# Editing a helical minibinder against a CENP-V/GFA domain

The target, a CENP-V/GFA domain-containing protein: MVPEGETVEGGCLCGAIRYKLTGPTLYCTQCCCIDCQKATGTGHTTIIGIHRDQLDVAGSPKIYTTHGDTGGRVNRHFCGECGGRLYTSGDLPGPIVMVQAGSLDDPNVVTPSTVIYTKDATQWDRFDPALPAFPAMGKRSPEAQAALDEIKRRPVTTAVM

The starting minibinder, 77 residues with three helices: GRNDRRLIELMIEVFQFMAQNPDFREAAQEMLEILREMRDNGASEEEVREVRAMAEFFIHQFQEQFGFGSDDDRRRR

The two are predicted to dock like this:
């Protein structure tokens, strides 16, 4: 994960689009959904969630817009010269943009913590079996509910594991 | 510590946005109460780590649920 105040760089294959990403990173996940497969031409993509103000882009990416199930826009930004995929924004993500981890100059500055939409995963795509994996995103898992309930039972000033 | 205050403030902004969606309003409001308490009264590094892990999970559920189309329609394009 990229810590607060640290800046890393990335861009497309040809260099026409460059960006600076300043921490803190909010999350890093591997997404197997069909849209991610078709958008990248791979079995999954790896995305880094950050606040939109933490991404400084030089160059003019092209945008491909689709609409999600609720009608919100999903804007996929990519290089018009080489096709390099860079980041996704949209109505429903609100203040969060999702940067393609493979577009970082050094992708090893992040580590995925989850795998999502595994119901769409291809049979040949494999993931670290220690990563929490979810068939889709939707309902709160029992584990997430239990963690929330545990935190709410403890005063914040004494909530030490 | 003090370095985690900006992360907590960013998370508050994200959960305020999520609370505008009725399907996530209750969960987002619960997280906001915890995050605001931590912002106002401070939190240990361990408390921040716990809350960050939970916040990441809910943010993932929110964004992936509403950012993608139906699987059946997508496969038939």
């Amino acid at each position: 994960m990229v810590p607060e105040g640290e800046t890393v760089e990335g861009g497309c294959l040809c260099g026409a689009i460059r960006y600076k990403l300043t921490g803190p990173t909010l999350y890093c996940t591997q997404c197997c959904c069909i849209d991610c497969q078709k958008a990248t031409g791979t079995g999954h993509t790896t995305i880094i969630g950050i606040h939109r103000d933490q991404l400084d882009v030089a160059g003019s990416p092209k945008i491909y817009t689709t609409h999600g199930d609720t009608g919100g826009r999903v804007n996929r930004h990519f290089c018009g010269e080489c096709g390099g995929r860079l980041y996704t924004s949209g109505d429903l993500p609100g203040p969060i943009v999702m940067v393609q981890a493979g577009s970082l100059d050094d992708p090893n500055v992040v580590t995925p913590s989850t795998v999502i939409y595994t119901k769409d995963a291809t049979q040949w795509d494999r993931f670290d079996p220690a990563l929490p994996a979810f068939p889709a995103m939707g309902k709160r898992s029992p584990e997430a509910q239990a963690a929330l309930d545990e935190i709410k039972r403890r005063p914040v000033t004494t909530a030490v594991m | 510590g003090r370095n985690d205050r900006r992360l907590i403030e960013l998370m508050i902004e994200v959960f305020q946005f999520m609370a505008q969606n009725p399907d996530f309003r209750e969960a987002a409001q619960e997280m906001l109460e915890i995050l605001r308490e931590m912002r106002d009264n401070g939190a240990s590094e361990e408390e921040v780590r716990e809350v960050r892990a939970m916040a990441e999970f809910f943010i993932h559920q929110f964004q992936e649920q509403f950012g993608f189309g139906s699987d059946d329609d997508r496969r038939r394009r």

The target's site combined hydrophobic strand residues (Leu26, Tyr27, Ile96, Met98, Ile116) with the loops around Pro93 and Met137 and a helix carrying Leu148 and Ile151. Its charged residues included Glu4, Asp35, Lys152 and Arg154. All structures and binding outcomes here were computed from models of the complex, not measured.

## 1. Glu13Ile/Gln61Tyr

The first variant put isoleucine in binder helix 1 and tyrosine in helix 3. The starting design could not be placed reliably on the target, so neither old residue had known partners. Predicted affinity was lower. The variant's placement was also uncertain, leaving no contacts to explain the loss.

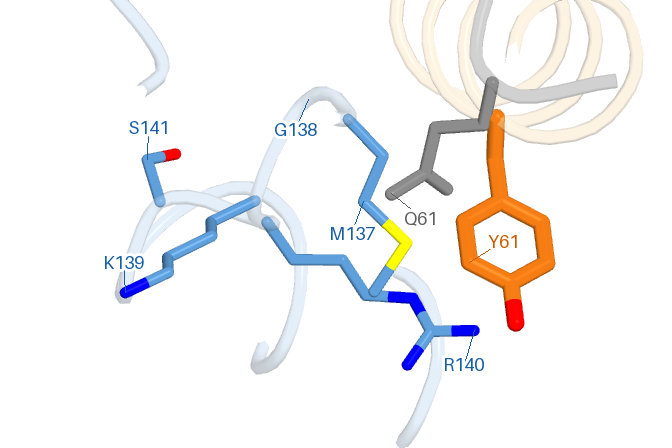
Gln61Tyr, with the old side chain gray, the new one orange and target residues Met137 to Ser141 blue. Here and below, any dashes link polar atoms that lie close in one sampled model; the discussion ignores those that don't recur across predictions.

## 2. Ala27Val/Glu37Lys

These edits added a branched side chain and reversed a charge in binder helix 2, again at positions without assignable contacts. The predicted effect was neutral. No dependable binding mode emerged, and the starting design remained the running best.

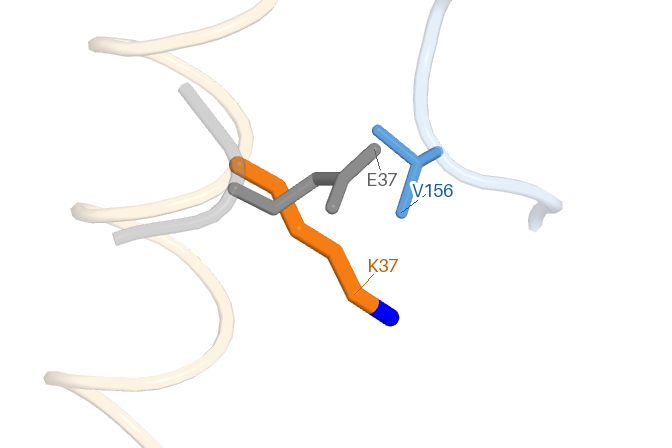
Glu37Lys, shown with target Val156.

## 3. Phe58Leu/Asp71Asn

Binder helix 3 lost an aromatic ring and the following loop lost a charge, neither with an established partner. Predicted affinity was about the same, and the binder's position stayed unresolved.

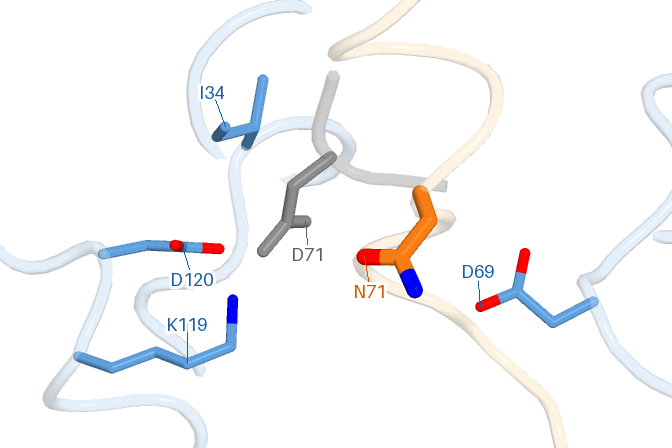
Asp71Asn with target Ile34, Asp69, Lys119 and Asp120.

## 4. Phe66Gln/Gly69Ile

Binder Phe66, late in helix 3, became polar, while loop residue Gly69 acquired a hydrophobic side chain. Their previous contacts were unknown. Predicted affinity was far higher, and this variant became the running best.

The binder now had a credible pose. Its Ile69 rested against target Cys31, while its Gln66 grazed target Gly68, Thr70 and Val74. Isoleucine may have supplied a hydrophobic foothold and stiffened the loop, but the two edits' contributions were not separated.

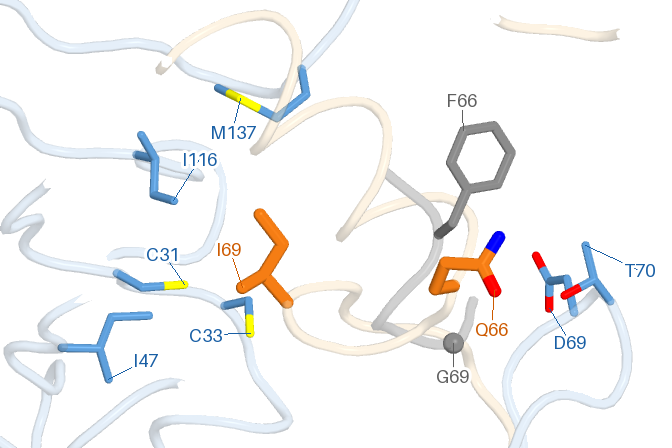
Phe66Gln/Gly69Ile with target residues including Cys31, Cys33, Thr70 and Ile116.

## 5. Glu30Gln/Ile69Thr

Binder Glu30, in helix 2, formed salt bridges with target Arg140 and Lys152 and lay against Leu148. Binder Ile69 contacted target Cys31. Changing both had a strongly negative predicted effect.

The pose shifted. Gln30 met target Ile151 and Lys152 without a salt bridge, Thr69 only brushed target Tyr117, and binder Arg52 lost its hydrogen bond to the target's Leu26 backbone. Losing the charge, the hydrophobic contact or both probably loosened the arrangement.

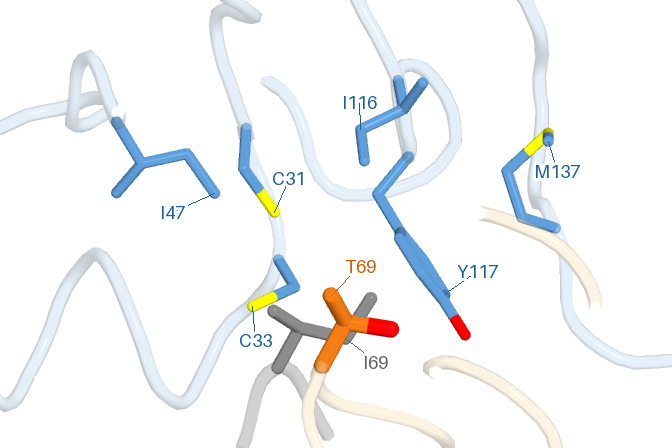
Ile69Thr with target residues including Cys31, Cys33 and Tyr117.

## 6. Ala27Pro/Gln63Met

Binder Ala27, in helix 2, lightly touched target Arg140, and Gln63, in helix 3, hydrogen-bonded to target Tyr27. The variant was superior by the score, and both edits were carried forward.

Met63 settled against target Pro93 and Met98, whereas Pro27 had no persistent partner. Binder Glu56 and Phe68 gained packing against target Thr114 and Leu92, respectively. Flexible, nonpolar methionine plausibly suited this hydrophobic patch better than an amide, although proline could also have helped by reshaping helix 2.

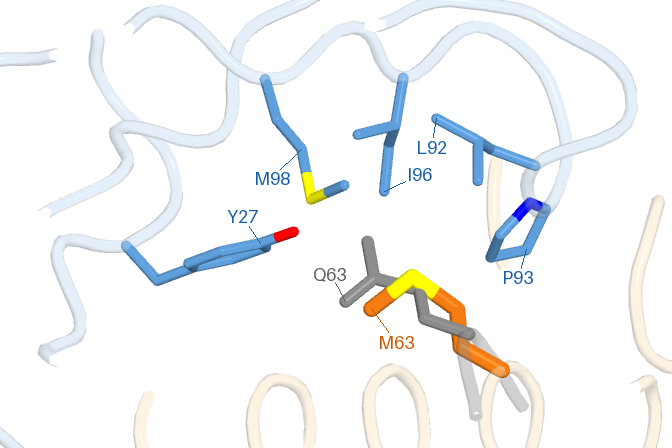
Gln63Met with target Tyr27, Leu92, Pro93, Ile96 and Met98.

## 7. Asp40Tyr/Phe62Met

Asp40, in binder helix 2, had no lasting target contact, while Phe62, in helix 3, lay against target Pro93. Predicted affinity was much lower with the two replaced.

In a shifted pose, Tyr40 skimmed target Thr157, Thr158 and Val160, and Met62 just reached target Leu92. Aromatic rings pack well against proline, so losing that pairing may have hurt. Asp40 might also have mattered to the binder's own fold.

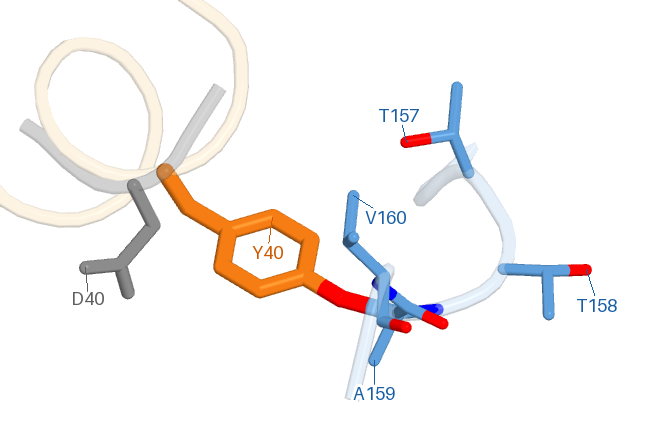
Asp40Tyr with target Thr157 to Val160, the old binder superimposed on the new pose.

## 8. Arg6Ser/Val14Phe

On binder helix 1, Arg6 formed a salt bridge with target Glu4 and leaned on Pro24, while Val14 sat against target Pro95 and Ile96. This variant was far inferior by the score.

Ser6 kept only faint contact with arginine's partners, and Phe14 met the same ones as valine. Binder Ile59 lost its packing against target Ile96. The missing salt bridge and crowding by the larger ring were both plausible causes.

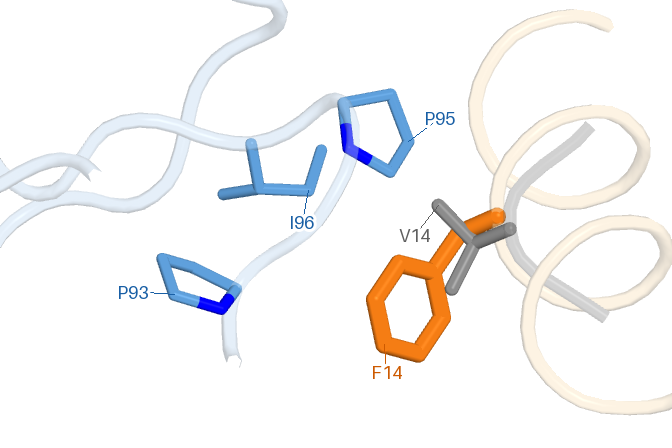
Val14Phe with target Pro93, Pro95 and Ile96.

## 9. Asn41Tyr/Phe58Leu

Binder Asn41, in helix 2, grazed target Thr158, Ala159 and Val160, and binder Phe58 contacted target Leu148. The predicted effect was large and negative.

Tyr41 made only glancing contact with target Ala159 and Met161, and Leu58 had no stable partner. Binder Met54 also lost its packing against target Ile151. The fit along that target helix may have suffered, though this variant alone could not show which edit was responsible.

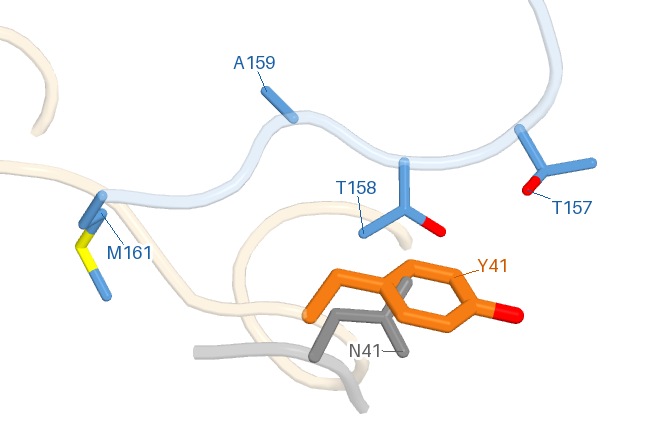
Asn41Tyr with target Thr157, Thr158, Ala159 and Met161.

## 10. Arg2His/Met63Phe

Arg2, in the binder's opening loop, lightly touched target Glu4, and binder Met63 lay against target Pro93 and Met98. Predicted affinity came out lower.

His2 still brushed target Glu4, while Phe63 kept methionine's partners and added target Ile96. These local contacts did not explain the decline. A rigid ring may have fitted less comfortably, or arginine's charge may have been useful.

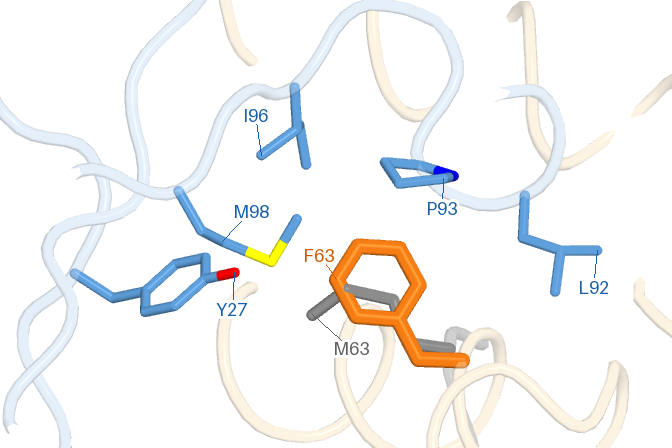
Met63Phe with target Tyr27, Leu92, Pro93, Ile96 and Met98.

## 11. Phe58Leu/Ser70Gly

Binder Phe58, resting on target Leu148, was now edited alongside loop residue Ser70, which skimmed target Cys33 and Asp35. By the score, the variant was level with the running best, which stayed in place.

Leu58 again lacked a steady partner, and Gly70 grazed target Cys33 and Tyr117. The ring thus seemed dispensable, pointing to Asn41Tyr as the likelier problem in variant 9, unless glycine offset a loss here.

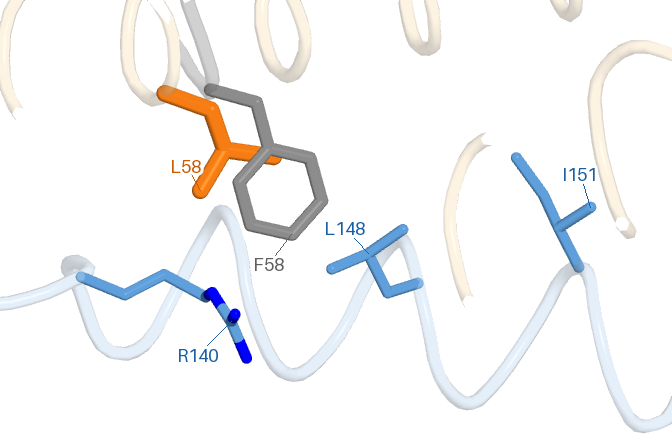
Phe58Leu with target Arg140, Leu148 and Ile151.

## 12. Glu13Asn/Asp40Ser

Binder Glu13 hydrogen-bonded to target His51 and lay against Pro95, while binder Asp40 had no regular partner. With both acids removed, predicted affinity was far lower.

Asn13 scarcely reached target His51 and Pro95, and Ser40 stayed unengaged. The lost hydrogen bond was one possible cause. However, both variants replacing Asp40 had fared very poorly, suggesting a role that target contacts did not reveal.

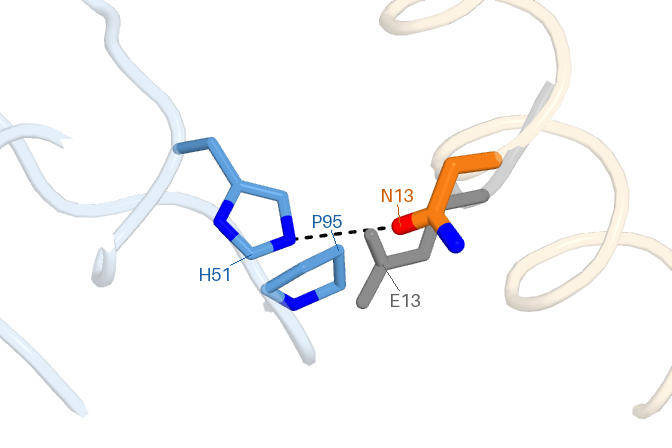
Glu13Asn with target His51 and Pro95.

## 13. Arg2Leu/Asp72Glu

These edits lay in the binder's terminal loops, where Arg2 brushed target Glu4 and Asp72 had no persistent contact. The predicted effect was negative.

Neither new side chain engaged the target steadily, yet the pose moved. Both variants replacing Arg2 had now lost ground, consistent with a useful attraction to target Glu4, though neither isolated it.

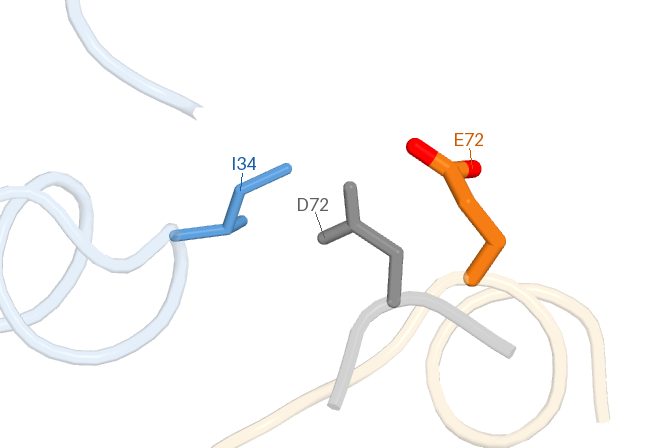
Asp72Glu with target Ile34, the old binder overlaid on the new pose.

## 14. Glu13Ser/Asp72Arg

Binder Glu13, the partner of target His51 and Pro95, was shortened, and the charge at unengaged binder Asp72 was reversed. Predicted affinity was essentially unchanged, and neither edit was kept.

Ser13 touched those partners only faintly, and Arg72 just reached target Asp120. Unless arginine compensated, the hydrogen bond to target His51 was expendable, which strengthened the suspicion against Asp40Ser in variant 12.

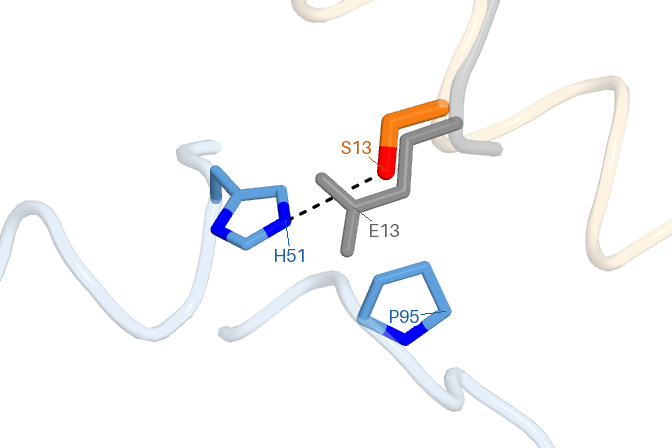
Glu13Ser with target His51 and Pro95.

## 15. His60Asn/Asp72Trp

His60, in binder helix 3, nestled against target Tyr27, Ile116 and Met137, while binder Asp72 lacked a partner. The predicted effect was negligible, so the running best stood.

Asn60 retained target Ile116 and Met137 but lost Tyr27, and Trp72 lay against target Ile34 and Lys38. The gain and loss may have cancelled, or neither may have mattered much.

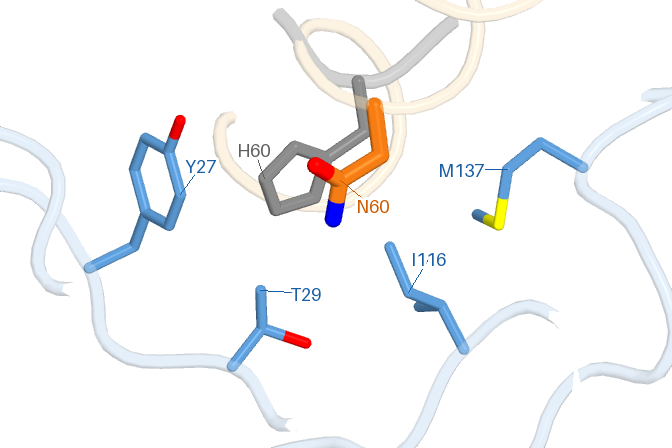
His60Asn with target Tyr27, Thr29, Ile116 and Met137.

## 16. Phe68Val/Ser70Gly

In the loop after binder helix 3, Phe68 contacted target Gly72, Val74, Asp91 and Leu92, and Ser70 grazed target Cys33 and Asp35. Predicted affinity was higher, making this the running best.

Val68 kept target Val74 and Leu92, added Pro93 and Met98, and hydrogen-bonded through its backbone to target Arg76. Gly70 lightly touched target Cys33, Ile34, Asp35 and Tyr117. Since Ser70Gly had appeared in a neutral variant, valine was the likelier contributor, perhaps seating the loop closer to the hydrophobic patch. Glycine's flexibility could still have assisted.

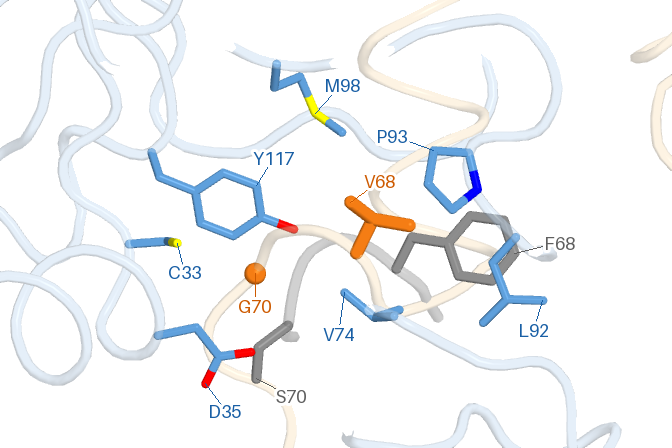
Phe68Val/Ser70Gly with target residues including Cys33, Val74, Leu92, Pro93 and Met98.

## The best design and what the target wants

Variant 16 was best overall, with far higher predicted affinity than the start. It carried Ala27Pro/Gln63Met/Phe66Gln/Phe68Val/Gly69Ile/Ser70Gly, and its interface was modelled with confidence.

Its sequence: GRNDRRLIELMIEVFQFMAQNPDFREPAQEMLEILREMRDNGASEEEVREVRAMAEFFIHQFMEQQGVIGDDDRRRR

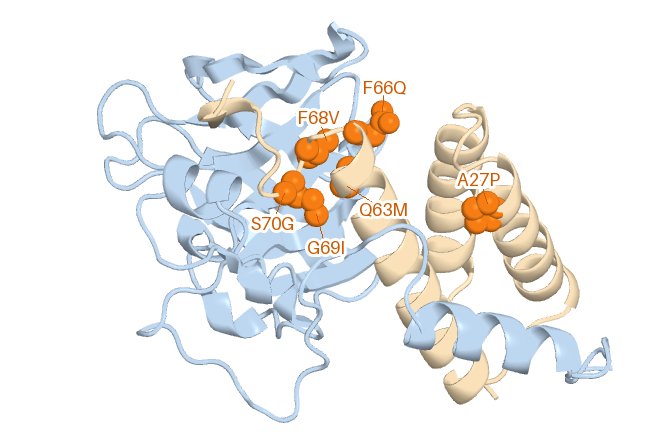
The whole final complex, with the target pale blue, the binder pale orange and side chains differing from the start as orange spheres.

The predictions favored nonpolar coverage of the target patch formed by Leu92, Pro93, Pro95, Ile96 and Met98. The binder supplied compact valines at 14 and 68, aromatic Phe17, branched Ile59 and flexible Met63. Its Leu7 and Met11 covered target Leu26, its Met54 and Phe57 met the target's Ala144 to Ile151 helix, and its Ile69 rested on target Tyr117.

Polar contacts completed the modelled interface. Binder Gln61 and Glu64 hydrogen-bonded to the backbone of the target's Met137 to Lys139 loop. Binder acids at 30, 50 and 71 paired with target Lys152, Arg154 and Lys119, respectively, and binder Arg74 and Arg75 with target Asp35.

Because edits came in pairs, advice on single positions remains tentative. On the binder, the predictions favored keeping Arg2, Arg6, Glu30, Asp40, aromatic Phe62 and hydrophobic Ile69, and avoiding bulky aromatics at 14, 41 and 63. Every improvement included an edit between binder positions 63 and 70, where the predictions favored aliphatic side chains at 63, 68 and 69.